# Binding a mixed apolar and charged surface on ribose-5-phosphate isomerase

An exposed hydrophobic patch bordered by charges poses a double problem: a binder must shield the apolar side chains from water without leaving the nearby charges buried and unpaired. Ribose-5-phosphate isomerase from the Patescibacteria group presents such a site, formed by a helix and an adjoining acidic loop.

Target sequence: MKIYLAADHGGYELKNKLLEFVRELGYEVEDCGAFSLDMEDDYPLFIQAAARKVSADVESGTDSRAIVIGGSGQGEAFAANRIRGVRAVVYYGEPLRKQIDAKGKELDMISSTREHNNSNVLSLAGRFLSENEAKAAVRRWLEAHYDKAERHERRHAMLEEKVST

Starting minibinder, 78 residues: GLSPTEKLQEAIYEGLKKAAEILKQKDKSGLREKMFSVLEEAKAKGFPKRVFKKVARMAAKHNPELGKQLKAKIEQLL

In silico complex, binder last:
């Protein structure tokens, strides 16, 4: 499975560390930039390049992921979610309140974005996460599997529906 | 299909990626000329001025003298 990584200047250093980490986990990786530290760069350029690659893979039936990194991760998720077929989610740390699923298993927030929401882009809040927290989140997210259920598929299809004016 | 704005954004991305790939090449022969070609193509495609600055800063981090040469080239082109 191919993993795309992108960041602006705010996530540049963490992106480079995660490129190495994800490669060490055994995934094929592609660096979608930024390609050097530029304090004036614009995150949509790099994030949407990665998101377009994920979108193309969705269209061709190829499984892939992207990991995007910024300060809060919010703008990166906004930018990624403009691209058809992308489902970007933000991670900025573990919630204090724990949740339990209907089977009594503790609900892991980041795994749930894969299992229930079929997330294909993970947006990391680099300002809020240590390197080790980011690595742990990435590993859990990449290892989680989508629970393909009719209700999930129906709701996801509605997201891709064009709005008539 | 991509809008005109999205096509320009994608072209800018590919230009920056090409510049980065040139700088990573083990064979350094013709490095300055290859980088000048990136700037000339950017001008021909009508890229925003900030793209030229980004390419020059990228080159300067690799080699400060190369960065100075690209900055001078940009002043000639723009």
């Amino acid at each position: 499975m191919k993993i795309y990584l992108a960041a602006d200047h705010g996530g540049y250093e963490l992106k480079n560390k995660l490129l190495e980490f994800v490669r060490e986990l055994g995934y094929e990786v592609e660096d979608c930039g930024a390609f050097s530290l530029d304090m004036e760069d614009d995150y949509p350029l790099f994030i949407q390049a990665a998101a377009r690659k994920v979108s193309a893979d969705v269209e061709s039936g190829t499984d892939s992921r992207a990991i995007v990194i910024g300060g809060s991760g919010q703008g990166e998720a906004f930018a990624a979610n403009r691209i058809r077929g992308v489902r970007a989610v933000v991670y900025y740390g573990e919630p204090l309140r724990k949740q339990i699923d209907a089977k009594g298993k503790e609900l892991d927030m980041i795994s749930s974005t894969r299992e229930h929401n079929n997330s294909n882009v993970l947006s990391l809040a680099g300002r809020f996460l240590s390197e080790n927290e980011a690595k742990a989140a990435v590993r859990r997210w990449l290892e989680a599997h989508y629970d393909k259920a009719e209700r999930h598929e129906r709701r996801h299809a509605m997201l891709e529906e064009k709005v008539s004016t | 299909g991509l809008s005109p704005t999205e096509k320009l954004q994608e072209a800018i991305y590919e230009g920056l990626k090409k510049a980065a790939e040139i700088l990573k090449q083990k064979d350094k022969s013709g490095l300055r000329e290859k980088m000048f070609s990136v700037l000339e193509e950017a001008k021909a495609k009508g890229f925003p001025k900030r793209v030229f600055k980004k390419v020059a800063r990228m080159a300067a981090k690799h080699n400060p003298e190369l960065g100075k040469q690209l900055k001078a080239k940009i002043e000639q082109l723009l």

All structures and binding outcomes here are computed, and none is measured experimentally. Each variant is made from and compared with the baseline, the best design so far.

## The hydrophobic patch and its margins

Q9I replaces a glutamine on binder helix 1 that hydrogen-bonds to the target's Gln48 and Pro44 backbone. Predicted binding is much weaker. No reliable pose emerges, possibly because isoleucine cannot supply the polar interactions of an amide.

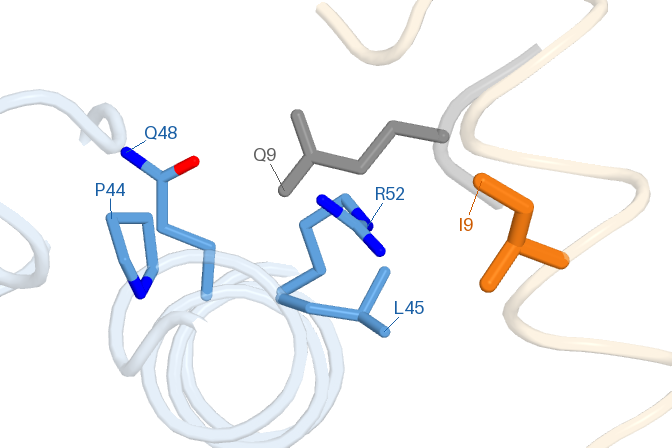
Q9I laid onto the baseline pose, with the old side chain gray, the new one orange and target Pro44, Leu45, Gln48 and Arg52 blue. Throughout, dashed lines are the polar contacts of just the one model drawn; the text goes by what most predictions agree on, which may be fewer bonds.

The binder's Tyr13 lies against target Cys32, Phe35, Leu45, Phe46 and Ala49, and hydrogen-bonds to the Cys32 backbone. With Y13V, predicted affinity increases, and this variant becomes the baseline. Valine retains Phe35, Leu45 and Ala49, while target Arg52 gains packing from binder Glu6, a hydrogen bond from Gln9 and a salt bridge from Glu10. Gln9 gives up its earlier hydrogen bonds, and binder Lys17 its salt bridge to target Glu30. The compact side chain may let helix 1 settle toward Arg52.

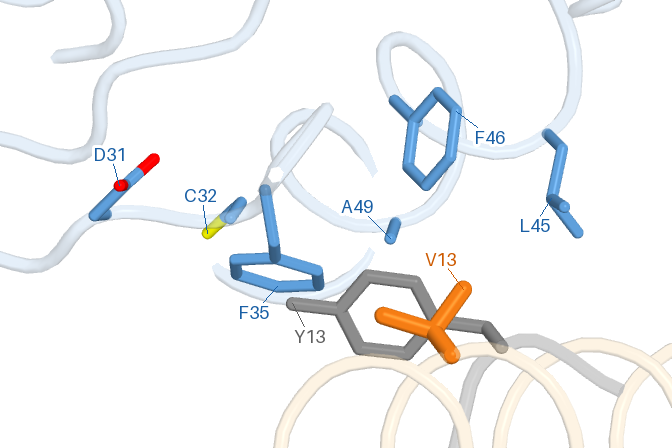
Y13V among target Cys32, Phe35, Leu45, Phe46 and Ala49.

On binder helix 3, M58T alters a methionine that only grazes target Ser36. The variant is a far poorer predicted binder. It cannot be placed with confidence, an effect that so slight a contact does not explain.

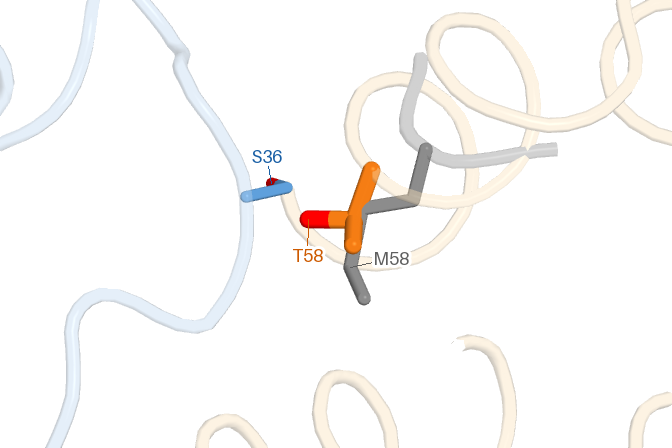
M58T beside target Ser36, laid onto the baseline pose.

V13L lengthens the binder valine resting on target Phe35, Leu45 and Ala49. Predicted affinity decreases sharply. Leucine touches Phe35 and Phe46 instead, and binder Ile12 loses Leu45, suggesting that the extra bulk displaces the helix.

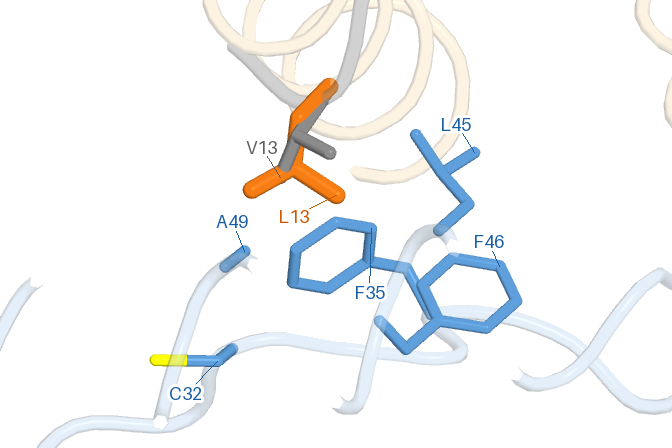
V13L with target Phe35, Leu45, Phe46 and Ala49.

A20W puts an indole where a binder methyl group meets target Phe35. This substitution is predicted to impair binding. Tryptophan keeps that contact and hydrogen-bonds to the Phe35 backbone, and binder Lys54 reaches target Phe46, so the contacts leave the decline unexplained.

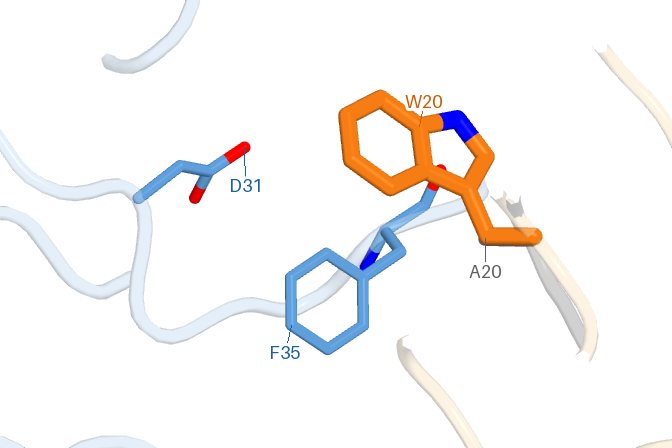
A20W near target Asp31 and Phe35.

M58A trims the binder methionine that brushes target Ser36. Predicted affinity is much lower, and the complex has no well-defined pose. Since threonine behaves likewise, Met58 may support the binder's own helical packing.

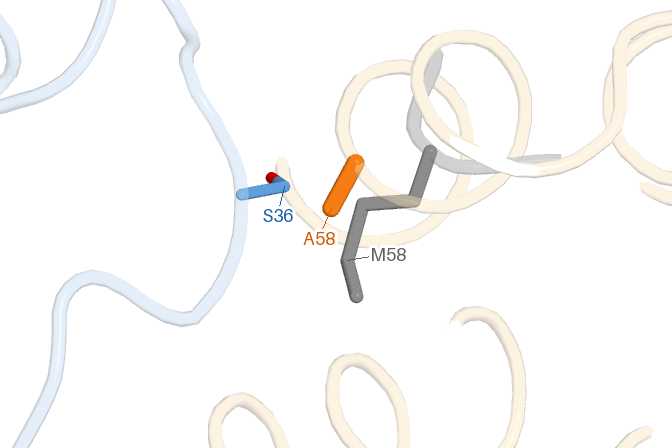
M58A and target Ser36, laid onto the baseline pose.

## Helix 1 from target Arg52 to Phe35, and the neighboring loop

Binder Gln9 now packs against target Leu45 and hydrogen-bonds to Arg52; Q9E turns its amide into a carboxylate. Predicted binding is far weaker, with no dependable pose. Although glutamate could pair with arginine, stripping water from a charge beside Leu45 may cost too much.

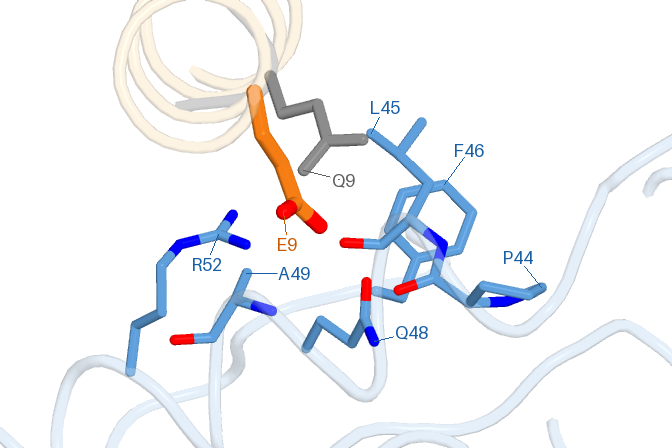
Q9E laid onto the baseline pose near target Leu45, Gln48 and Arg52.

E10Y+L16M changes both the binder glutamate paired with target Arg52 and the leucine against target Phe35 and Phe46. The result is a much poorer predicted binder. Tyr10 finds no lasting partner, whereas Met16 keeps both rings. Binder Glu6 forms a salt bridge with Arg52, and binder Lys61 takes over target Asp38 from Lys54 while losing its hydrogen bond to the target's Leu37 backbone. Neither substitution can be blamed separately.

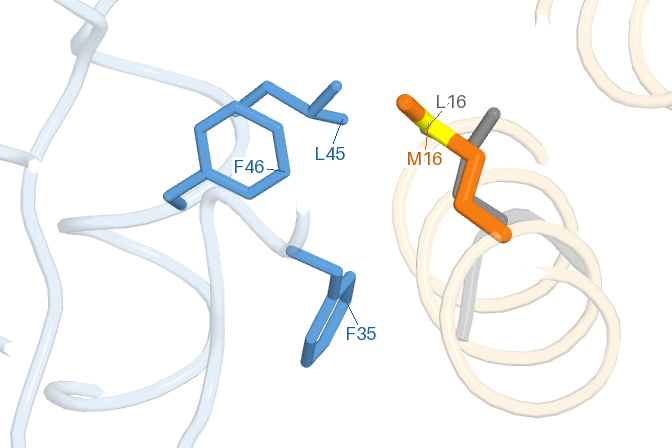
L16M with target Phe35, Leu45 and Phe46.

V13M introduces a flexible chain where binder Val13 meets target Phe35, Leu45 and Ala49. Predicted affinity decreases greatly. Methionine keeps these partners and adds Phe46, but binder Gln9 loses Leu45 and binder Leu16 loses Phe46. A longer residue here seems to make its contacts at its neighbors' expense.

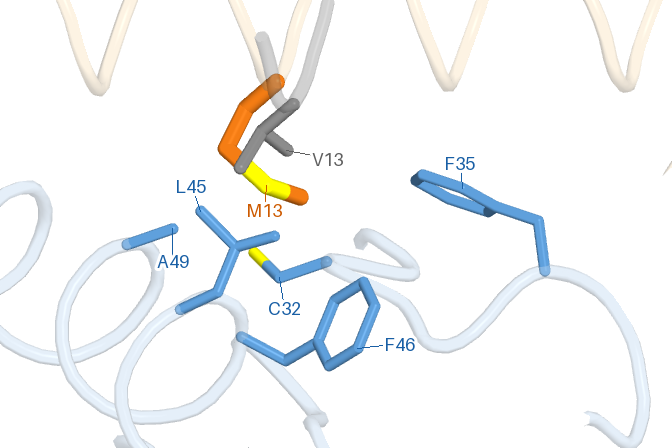
V13M among target Phe35, Leu45, Phe46 and Ala49.

K17I+R57F replaces two positive binder residues: Lys17, which lies along target Phe35, and Arg57, which pairs with target Asp38 and touches Glu40. Together they are predicted to impair binding severely. No trustworthy pose remains. Loss of positive charge facing the acidic loop is a plausible cause, though the two changes are not separated.

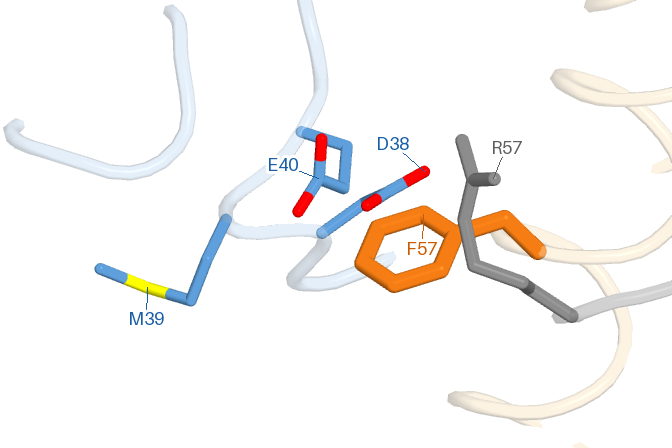
R57F laid onto the baseline pose beside target Asp38, Met39 and Glu40.

G1S+E6A alters the binder's terminal glycine, which has no stable target contact, and the glutamate packed against target Arg52. Predicted binding is stronger, and both substitutions enter the baseline. Ser1 remains unengaged, Ala6 just reaches Arg52, and binder Lys54 gains a salt bridge to target Asp41. A small shift in seating may be responsible, but the credit cannot be divided.

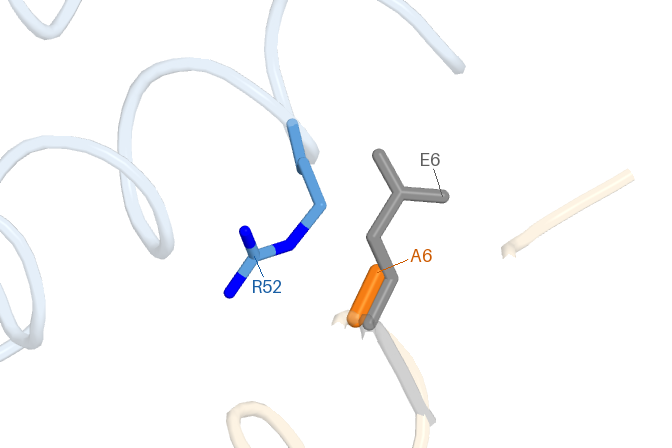
E6A next to target Arg52.

## The aromatic center and its charged flanks

In this baseline, binder Val13 contacts target Phe35, Leu45, Phe46 and Ala49, and V13L is applied in the new context. Predicted affinity is again far lower. Leucine holds only Leu45 and Phe46, binder Leu16 loses both phenylalanines, and binder Lys54 parts from target Asp41. Crowding is once more the likely reason, although shape must matter too, since the larger tyrosine appears less costly.

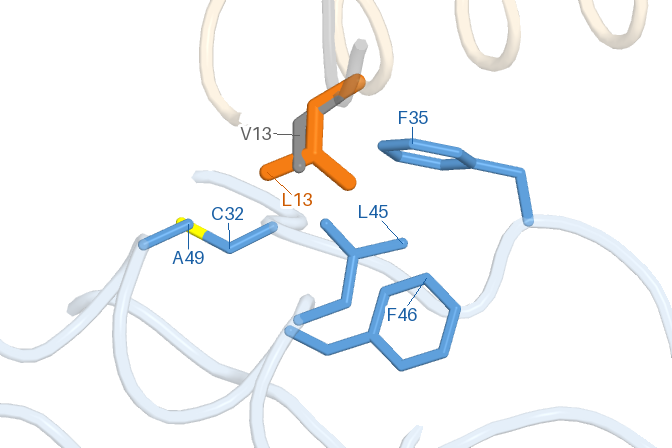
V13L beside target Cys32, Phe35, Leu45, Phe46 and Ala49.

A6Q+R57N exchanges the binder alanine skimming target Arg52 and the arginine engaging target Asp38 and Glu40. This variant is a poorer predicted binder. Gln6 only brushes target Arg52 and Ile83, Asn57 has no persistent contact, and the bridge from binder Lys54 to target Asp41 disappears. The result fits a need for a long cation at position 57 without isolating it.

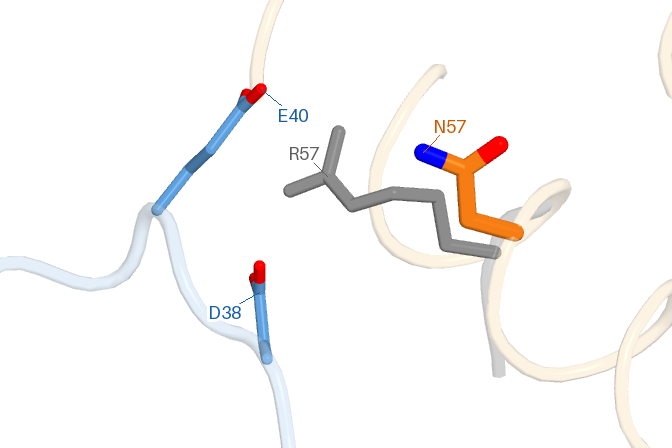
R57N with target Asp38 and Glu40.

L16R places a charge where binder Leu16 covers target Phe35 and Phe46. Predicted binding becomes much weaker. The binder adopts a different pose, with Arg16 forming salt bridges to target Asp38 and Glu40. These pairings apparently cannot make up for leaving the aromatic patch.

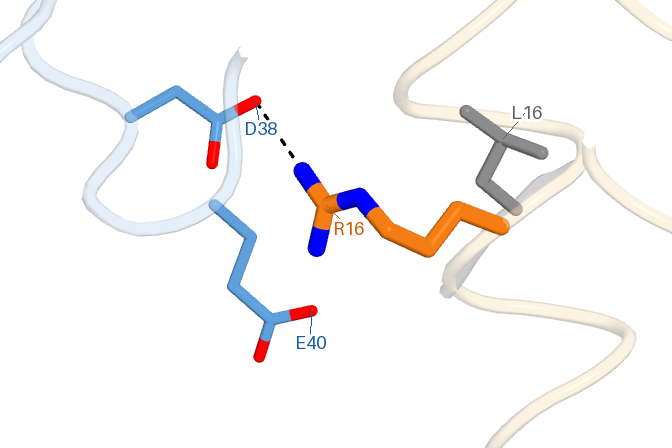
L16R with target Asp38 and Glu40, the old binder laid onto the new pose.

Binder Lys54 forms salt bridges with target Asp38 and Asp41, and K54M substitutes a neutral chain of similar length. Predicted affinity is higher, so the substitution is carried forward. Met54 lightly touches both aspartates as well as target Leu45 and Phe46. Such faint contacts explain little, but at this boundary between acidic and apolar surface, desolvating lysine may cost more than its salt bridges return.

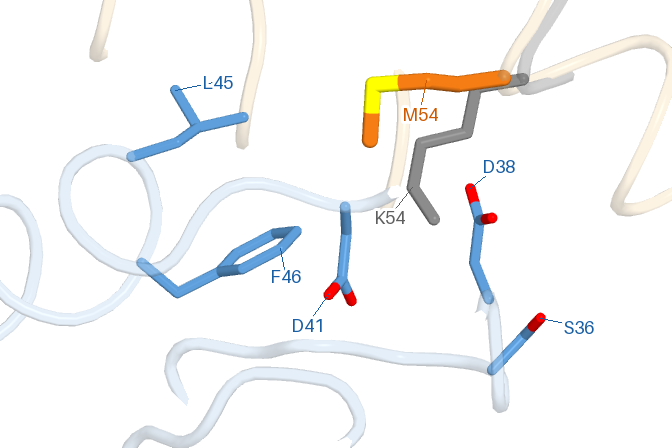
K54M among target Asp38, Asp41, Leu45 and Phe46.

E10L replaces the binder glutamate that forms a salt bridge with target Arg52. Predicted affinity is essentially unchanged, and the baseline keeps Glu10. Leucine rests on target Ala49 and Arg52, and binder Met54 settles against target Leu45. Binder Glu14 pairs with target Lys53 but also approaches the like-charged Glu30. The gains and losses appear to cancel.

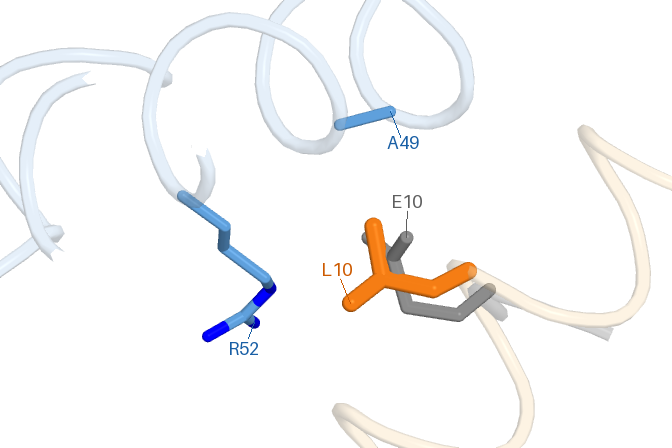
E10L beside target Ala49 and Arg52.

## The interface as a whole

The best design is G1S+E6A+Y13V+K54M, whose predicted binding is far stronger than that of the starting design and whose interface is modelled with confidence.

Final sequence: SLSPTAKLQEAIVEGLKKAAEILKQKDKSGLREKMFSVLEEAKAKGFPKRVFKMVARMAAKHNPELGKQLKAKIEQLL

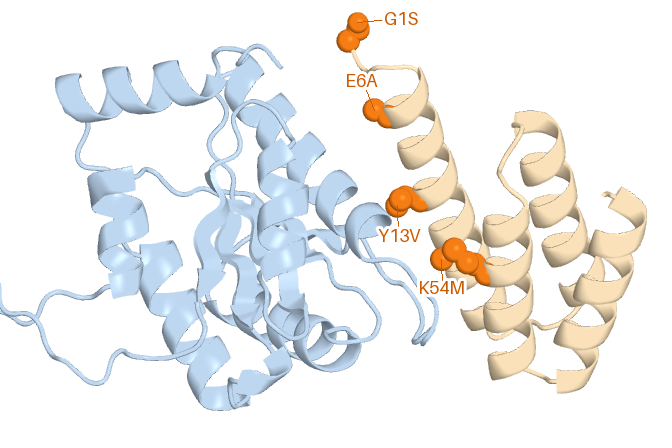
The final complex, with the target pale blue, the binder pale orange and the side chains that differ from the start as orange spheres.

The predictions favor a closely fitted apolar face on binder helix 1, where Ile12, Val13, Leu16, Ala20 and the chain of Lys17 cover target Phe35, Leu45, Phe46 and Ala49. Position 13 does best with compact valine, position 16 with leucine over arginine, and position 20 with alanine over tryptophan. Near target Arg52, binder position 9 prefers a neutral amide to either isoleucine or glutamate, position 6 accommodates alanine, and position 10 accepts either a glutamate salt bridge or leucine packing.

On binder helix 3, the favored arrangement keeps Arg57 paired with target Asp38 and Glu40, Met58 against target Ser36 and Lys61 against target Leu37, with neutral methionine at position 54. The changes to avoid are lengthening residue 13, charging the aromatic center, shortening Met58 and probably removing Arg57. Added contacts and salt bridges do not by themselves raise predicted affinity here; the favored side chains seem to be those that leave their neighbors well seated.